# Substitutions in a minibinder against a DUF302 protein

The target is a DUF302 domain-containing protein from a Gammaproteobacteria bacterium.

Target sequence: MLVAACLSACAPARGHVQTPIIHAETRTKTFENVVFDLEFAITQRNFRITGRNDIGRGIRARGVKDFPQAMIIHFCNLTLAQEALELDPLFITHMPCRVAVYDHGERVTVTTTSLPEDSDEPRVNAFSRKLNIMLRRILNFAVQ

Starting binder: VDRPFTKEELERNGKVAHNLIKDILGLKDTRRLDKKVREFVSSGPKTEAELAEFGRKTARELRS

Folding the sequences together gives this model.
Amino acid sequence: MLVAACLSACAPARGHVQTPIIHAETRTKTFENVVFDLEFAITQRNFRITGRNDIGRGIRARGVKDFPQAMIIHFCNLTLAQEALELDPLFITHMPCRVAVYDHGERVTVTTTSLPEDSDEPRVNAFSRKLNIMLRRILNFAVQ
Amino acid sequence: VDRPFTKEELERNGKVAHNLIKDILGLKDTRRLDKKVREFVSSGPKTEAELAEFGRKTARELRS
Repeated sequence: MLVAACLSACAPARGHVQTPIIHAETRTKTFENVVFDLEFAITQRNFRITGRNDIGRGIRARGVKDFPQAMIIHFCNLTLAQEALELDPLFITHMPCRVAVYDHGERVTVTTTSLPEDSDEPRVNAFSRKLNIMLRRILNFAVQ
Repeated sequence: VDRPFTKEELERNGKVAHNLIKDILGLKDTRRLDKKVREFVSSGPKTEAELAEFGRKTARELRS
């Protein structure tokens, strides 16, 4: 009987690579309050908000009147952007930083993609780790 | 972090909240906002959460 050994060996067999997502949610805060706290946390940490895409409003304006509230907040810090691009120009595919807020009715979610931390270059990984920590703190503040 | 801001931190973050509210509401005349932020910041120590709550309430009040 090797059930324990099989369980230990089975986890890596699911090797499908998914885009890592930083996720936070609340069942008690309104969409409006989450968005305000998200934008406050972003700006408090020296990011500039560069755009707000109110996707839900756009869809409702096309006639889907009951479509949920959905918004993407775009933001940047050009000092961090310069650091990222000097380490690896492909960081540009992750720019600007974006955070999505979606009202599911019973809960509001705040999500973003994380930067990969598993490259062969330690300086790239360290930068990604630093930014991912900042993003997680921003998202957690928005929902708490 | 739930600890109160230092005095310098509160002044800096009060300006952050001020500017965010101004941007969200598109305010041209900031005199009411200026007064509310000044009174809040000067009334004692505040945490990050308390300042965010103040910001949410103030934005709602000034929108109407």

All structures and outcomes here are computed predictions, and none has been tested by experiment.

Design 1. L20→A with D23→Y is evaluated against the starting binder, our first template, and the predicted effect on binding is strongly unfavorable. In helix 1, L20 lies against target F36, E39 and F40, whereas alanine reaches only F40. Y23 trades a salt bridge to target R52 for contact with target I49, including a backbone hydrogen bond. The binder shifts, and its V16 leaves target F40 and T43. Lost hydrophobic bulk and lost charge pairing could both contribute.

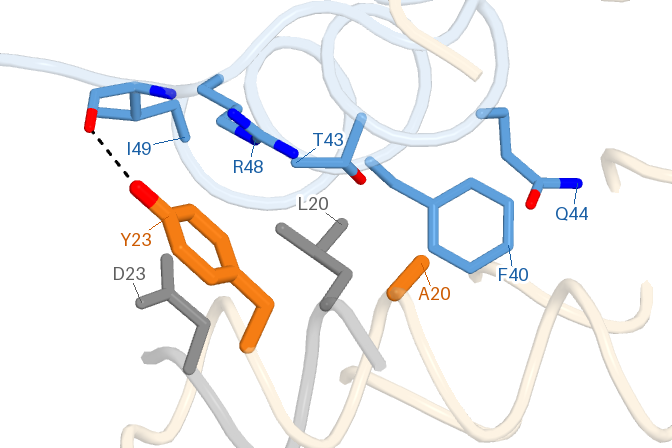
L20→A and D23→Y near target F40, T43 and I49, with the old binder overlaid on the new pose and old side chains gray, new ones orange and target residues blue. Throughout, dashed lines are the polar contacts of just the one model drawn; some don't hold up in repeat predictions, and the text doesn't count them.

Design 2. For E48→P with A59→K, both in helix 3, the model gives improved binding. Proline keeps contact with target F141 but gives up the glutamate's hydrogen bond to target Q44 and salt bridge to target R45. Where A59 only grazes target F36, lysine lays its hydrocarbon stem on the ring and pairs its charge with target E32. Binder R60 loses a hydrogen bond to target N33. The lysine offers the easier explanation, but neither substitution is isolated. This design becomes the template.

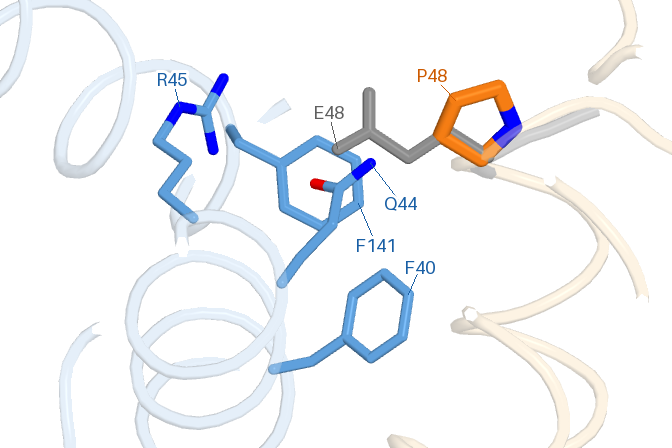
E48→P beside target F40, Q44, R45 and F141.

Design 3. After L20→W and R56→H, predicted binding deteriorates sharply. In the template, L20 covers target F36 and F40, while R56 in helix 3 runs along target N33 and F36 and forms a salt bridge with D37. The new binder cannot be placed reliably, so we have no contacts to compare. Tryptophan may be too bulky, and histidine lacks arginine's reach and dependable charge.

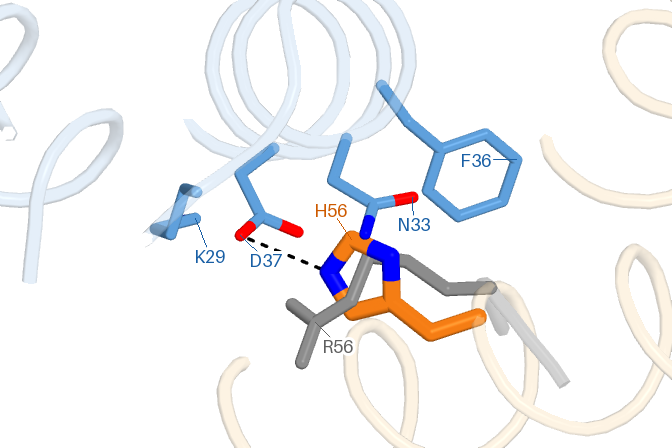
R56→H with target K29, N33, F36 and D37.

Design 4. I24→V with A52→W is predicted to be a large regression from the template. Binder I24, in helix 1, normally touches target F36, and binder A52, in helix 3, touches target F141. In a shifted pose, V24 meets target R45 and W52 meets target T43 and Q44, while binder I21 and R56 both leave F36. A large ring in place of a methyl group plausibly prevents the helices from seating as before.

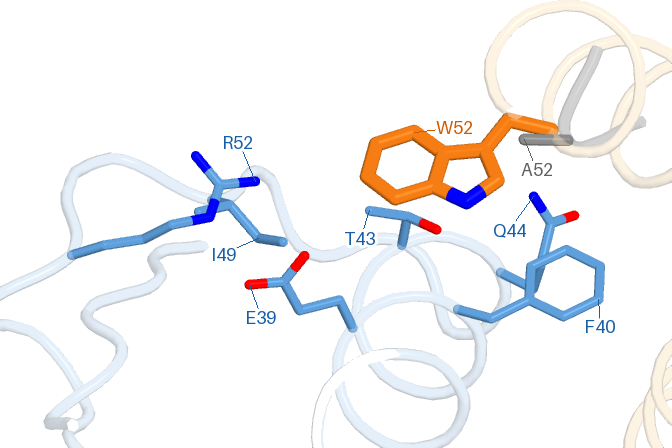
A52→W near target F40, T43 and Q44, with the old binder overlaid on the new pose.

Design 5. Carrying V16→L and A52→I, the binder is impaired in predicted binding. It adopts another pose, in which position 16 of helix 1 moves from target F40, T43 and Q44 to F36, D37, F40 and F141. Binder position 52 exchanges target F141 for F40 and a backbone hydrogen bond to Q44. Both designs that enlarge A52 move the binder, suggesting little room there, although each carries a second change.

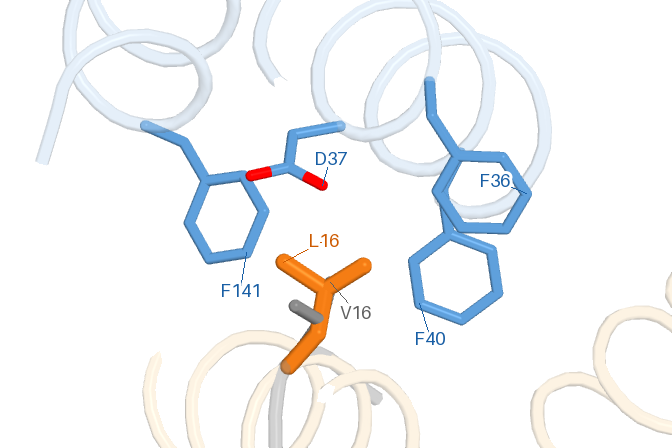
V16→L among target F36, D37, F40 and F141, with the old binder overlaid on the new pose.

Design 6. F5→H with P48→Y is expected to weaken binding. Binder F5, in a loop, only brushes target Q44, and histidine makes no lasting contact. Y48 keeps target F141 and adds a hydrogen bond to Q44, so the contacts do not explain the loss. Proline or phenylalanine may help support the binder's own fold.

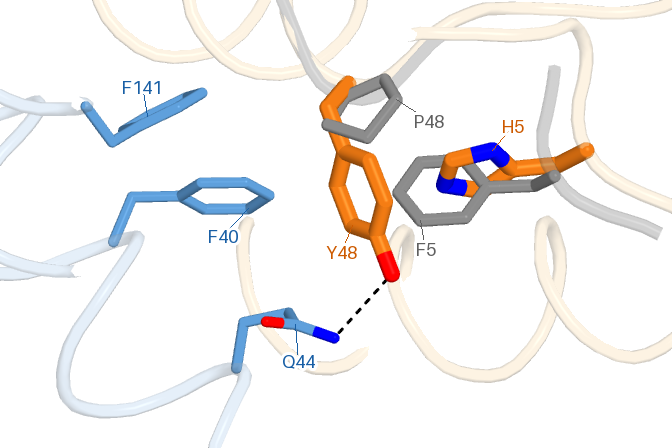
P48→Y and F5→H near target F40, Q44 and F141.

Design 7. For L20→N with A49→K, the predicted effect on binding is unfavorable. Binder A49, in helix 3, scarcely reaches target F141. Lysine contacts target F141 and Q144 and hydrogen-bonds to their backbones, though it approaches the like charge of target K29. N20 hydrogen-bonds to target T43 but abandons F36, E39 and F40, and binder D23 loses its salt bridge. A small polar amide is probably a poor cover for aromatic rings, which could mask any benefit from the lysine.

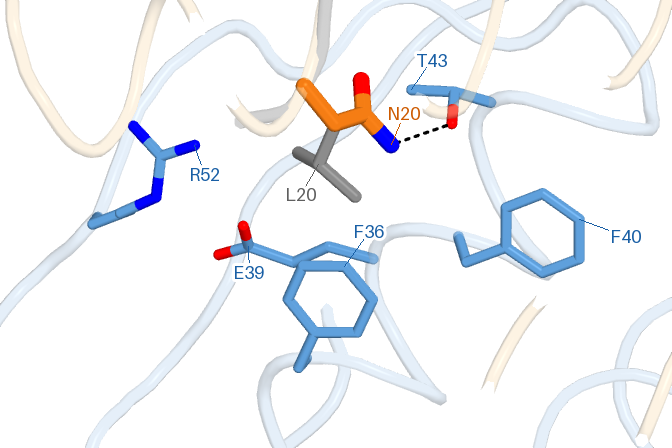
L20→N with target F36, E39, F40, T43 and R52.

Design 8. The model reports impaired binding for I24→L with K59→R. L24 still touches target F36, and R59 retains both F36 and the salt bridge to target E32. These nearly unchanged contacts do not account for the result. Even conservative substitutions alter branching and the shape of a charged tip, which may matter here.

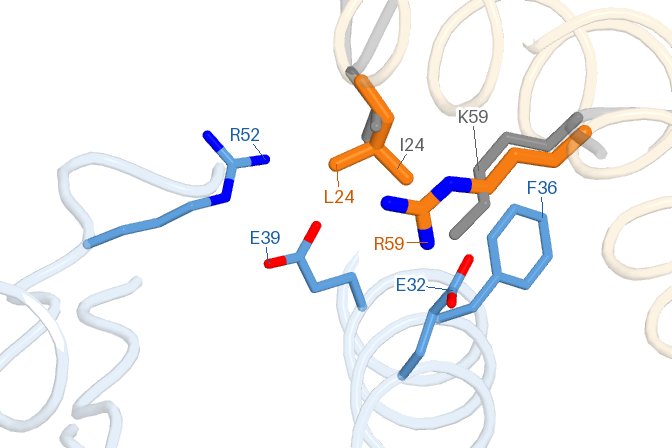
I24→L and K59→R near target E32, F36 and E39.

Design 9. With I24→Y and R56→K, computed binding deteriorates greatly. The pose changes, with Y24 spreading from target F36 onto E32 and N33. K56 holds no persistent contact, so the arginine's salt bridge to target D37 is gone. Positive charge alone may be insufficient at position 56, or the tyrosine may displace the binder.

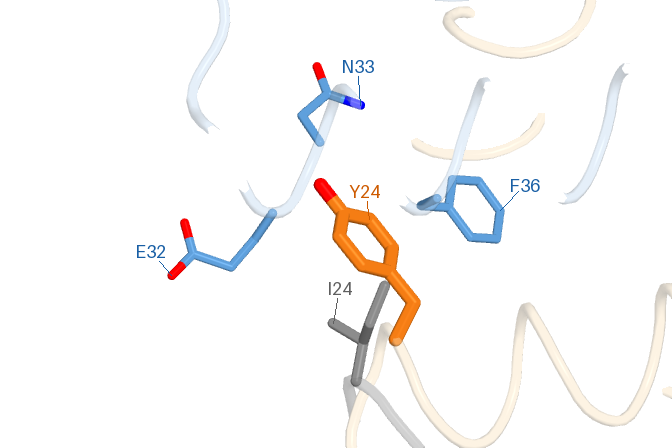
I24→Y against target E32, N33 and F36, with the old binder overlaid on the new pose.

Design 10. A17→L with A49→R is a predicted improvement on the template. A17, in helix 1, only skims target F40, whereas leucine reaches both F36 and F40. Binder R49 makes the contacts with target F141 and Q144 that lysine makes in design 7 and adds a salt bridge to target D37, despite nearby K29. Both substitutions appear to fill unused space while preserving existing contacts, and we cannot divide the credit. This design becomes the template.

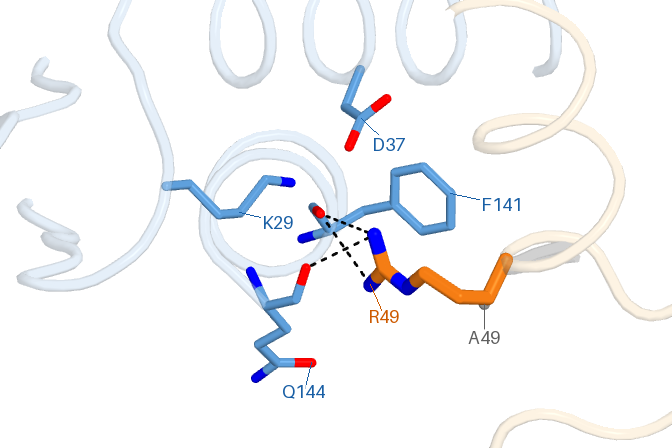
A49→R with target K29, D37, F141 and Q144.

Design 11. Carrying L20→Y and D23→Y, the binder is severely impaired in predicted binding. Y20 touches target F36 and hydrogen-bonds to E39 but loses F40. Y23 reduces the salt bridge with target R52 to a hydrogen bond. The new polar contacts seem a poor exchange for leucine's fit and aspartate's charge.

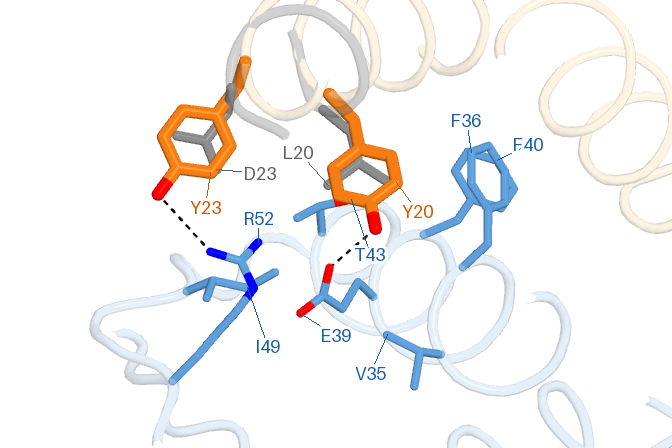
L20→Y and D23→Y near target F36, E39, F40 and R52.

Design 12. I21→V with R49→H is expected to leave binding about as it is. In helix 1, valine preserves the isoleucine's contact with target F36. H49 still touches target F141 and Q144 and keeps the backbone hydrogen bond to F141. It loses the bond to Q144 and the salt bridge to target D37, but also avoids the like charge of target K29, so these effects may offset each other. The template is unchanged.

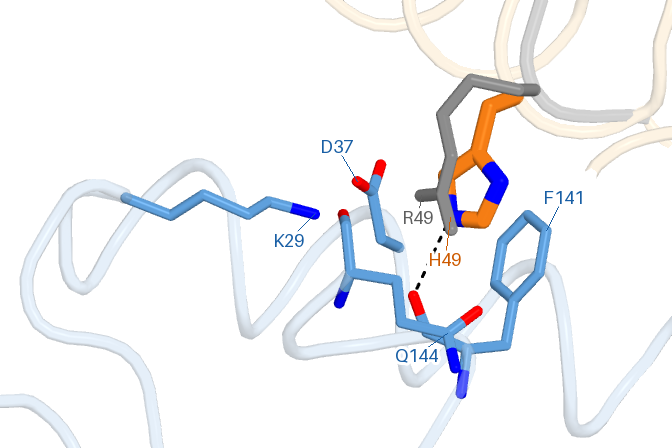
R49→H with target K29, D37, F141 and Q144.

Design 13. F5→W with D23→N is evaluated as neutral for predicted binding. W5 reaches from its loop onto target F40 and Q44, while uncharged N23 gives up the salt bridge to target R52. Either the gain balances the loss or neither matters much. We keep the template.

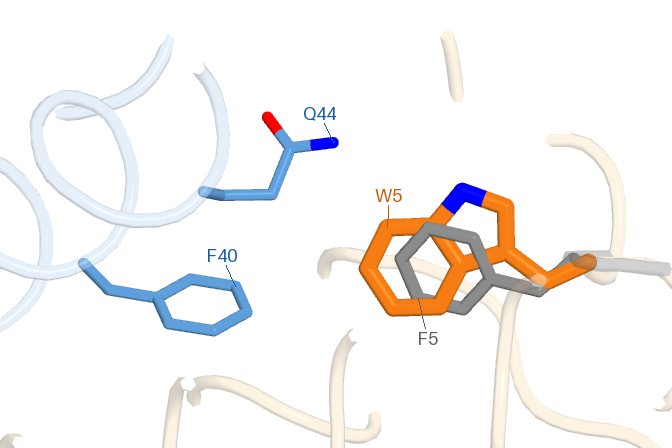
F5→W beside target F40 and Q44.

Design 14. For L20→F with I21→V, the model gives greatly impaired binding. Both residues keep their target partners, yet the salt bridges from binder D23 to target R52 and from binder R49 to target D37 disappear. Since V21 is tolerated in design 12, suspicion falls on F20. Its rigid ring may fit less snugly than leucine and disturb contacts elsewhere.

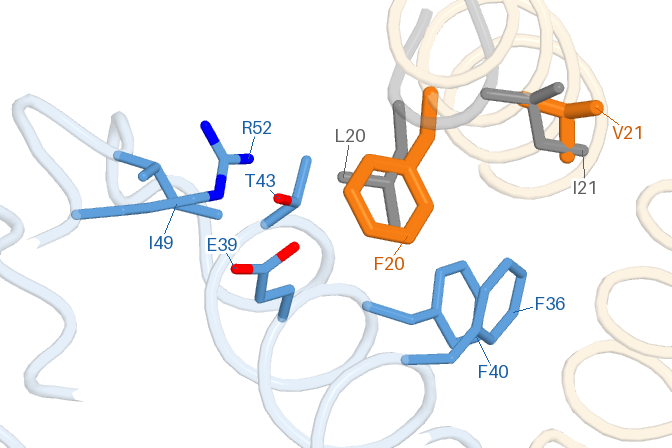
L20→F and I21→V near target F36, E39, F40 and R52.

Design 15. After K59→Q and R63→V, predicted binding remains comparable. Both helix 3 positions lose their salt bridges to target E32. Q59 still rests on target F36, while V63 has no stable partner. This suggests that the E32 charge pairs are dispensable, and that any benefit of K59 may come from covering F36. The template stays.

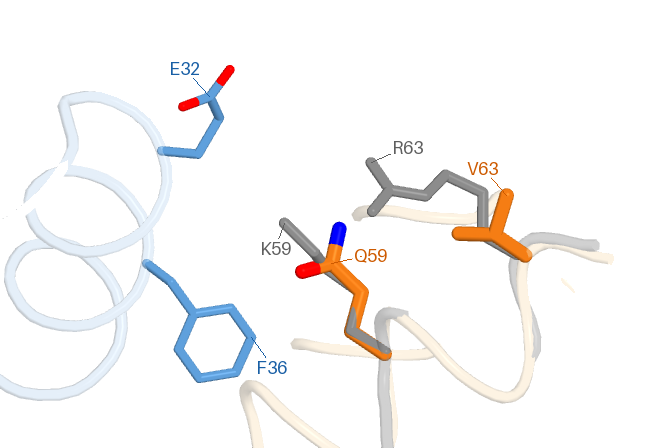
K59→Q and R63→V with target E32 and F36.

Design 16. R49→W with R56→W is a large predicted regression. Both arginines pair with target D37, which tryptophan cannot do. The binder takes another pose, with W49 making no sustained contact and W56 hydrogen-bonding to the backbone of target T43. Long, flexible, charged side chains appear to suit this region better than large rings.

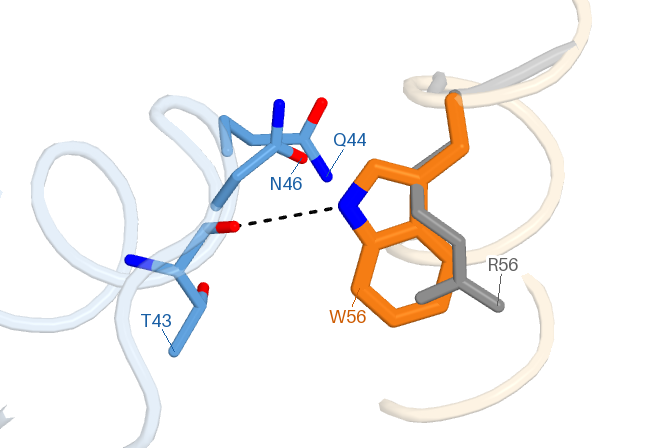
R56→W near target T43, Q44 and N46, with the old binder overlaid on the new pose.

Design 17. Carrying R56→D and R63→D, the binder is impaired in predicted binding. The substitutions put negative charge where arginines paired with target D37 and E32, so repulsion is a likely cause. In the altered pose, D56 only grazes target Q44 and D63 has no lasting contact. Design 15 tolerates losing R63, which points toward position 56, although it does not test an acid at 63.

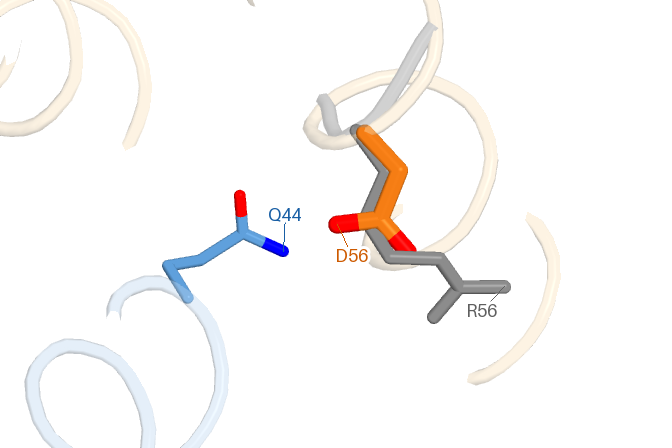
R56→D near target Q44, with the old binder overlaid on the new pose.

The best binder is design 10, which carries A17→L, E48→P, A49→R and A59→K. It is predicted to bind far better than the start, with a confidently modelled interface.

Final binder: VDRPFTKEELERNGKVLHNLIKDILGLKDTRRLDKKVREFVSSGPKTPRELAEFGRKTKRELRS

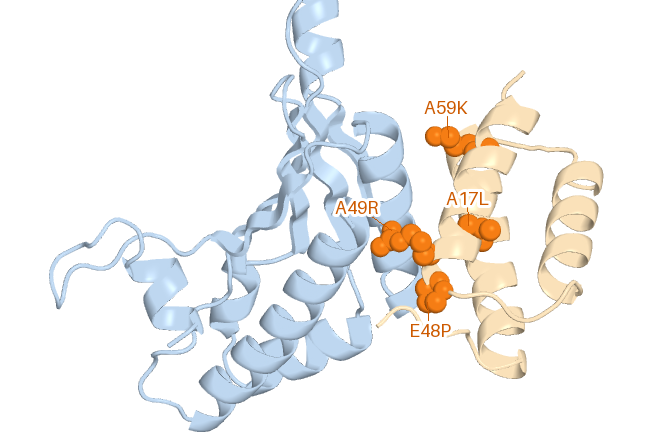
The final complex, with the target pale blue, the binder pale orange and the side chains that differ from the start as orange spheres.

The predictions favor a binder that covers target F36 and F40 with medium-sized aliphatic side chains, supplied by V16, L17, L20, I21 and I24 in helix 1 and L51 in helix 3. Leucine looks especially important at 20, since every design with a smaller, polar or aromatic replacement fares worse. Position 21 tolerates valine, while no design replacing I24 holds its ground.

Near target F141, the predictions favor proline at binder position 48, a small residue at 52, and arginine or histidine at 49 to hydrogen-bond to the target backbone. Arginine is preferred at 56, where it spans target N33, F36 and D37, and position 59 suits a side chain long enough to reach F36. The salt bridges to target E32 and R52 appear more negotiable. The changes to avoid are aromatic rings at 20 and 24, added bulk at 52, and tryptophan or acids facing target D37, with the caution that each is inferred from paired substitutions.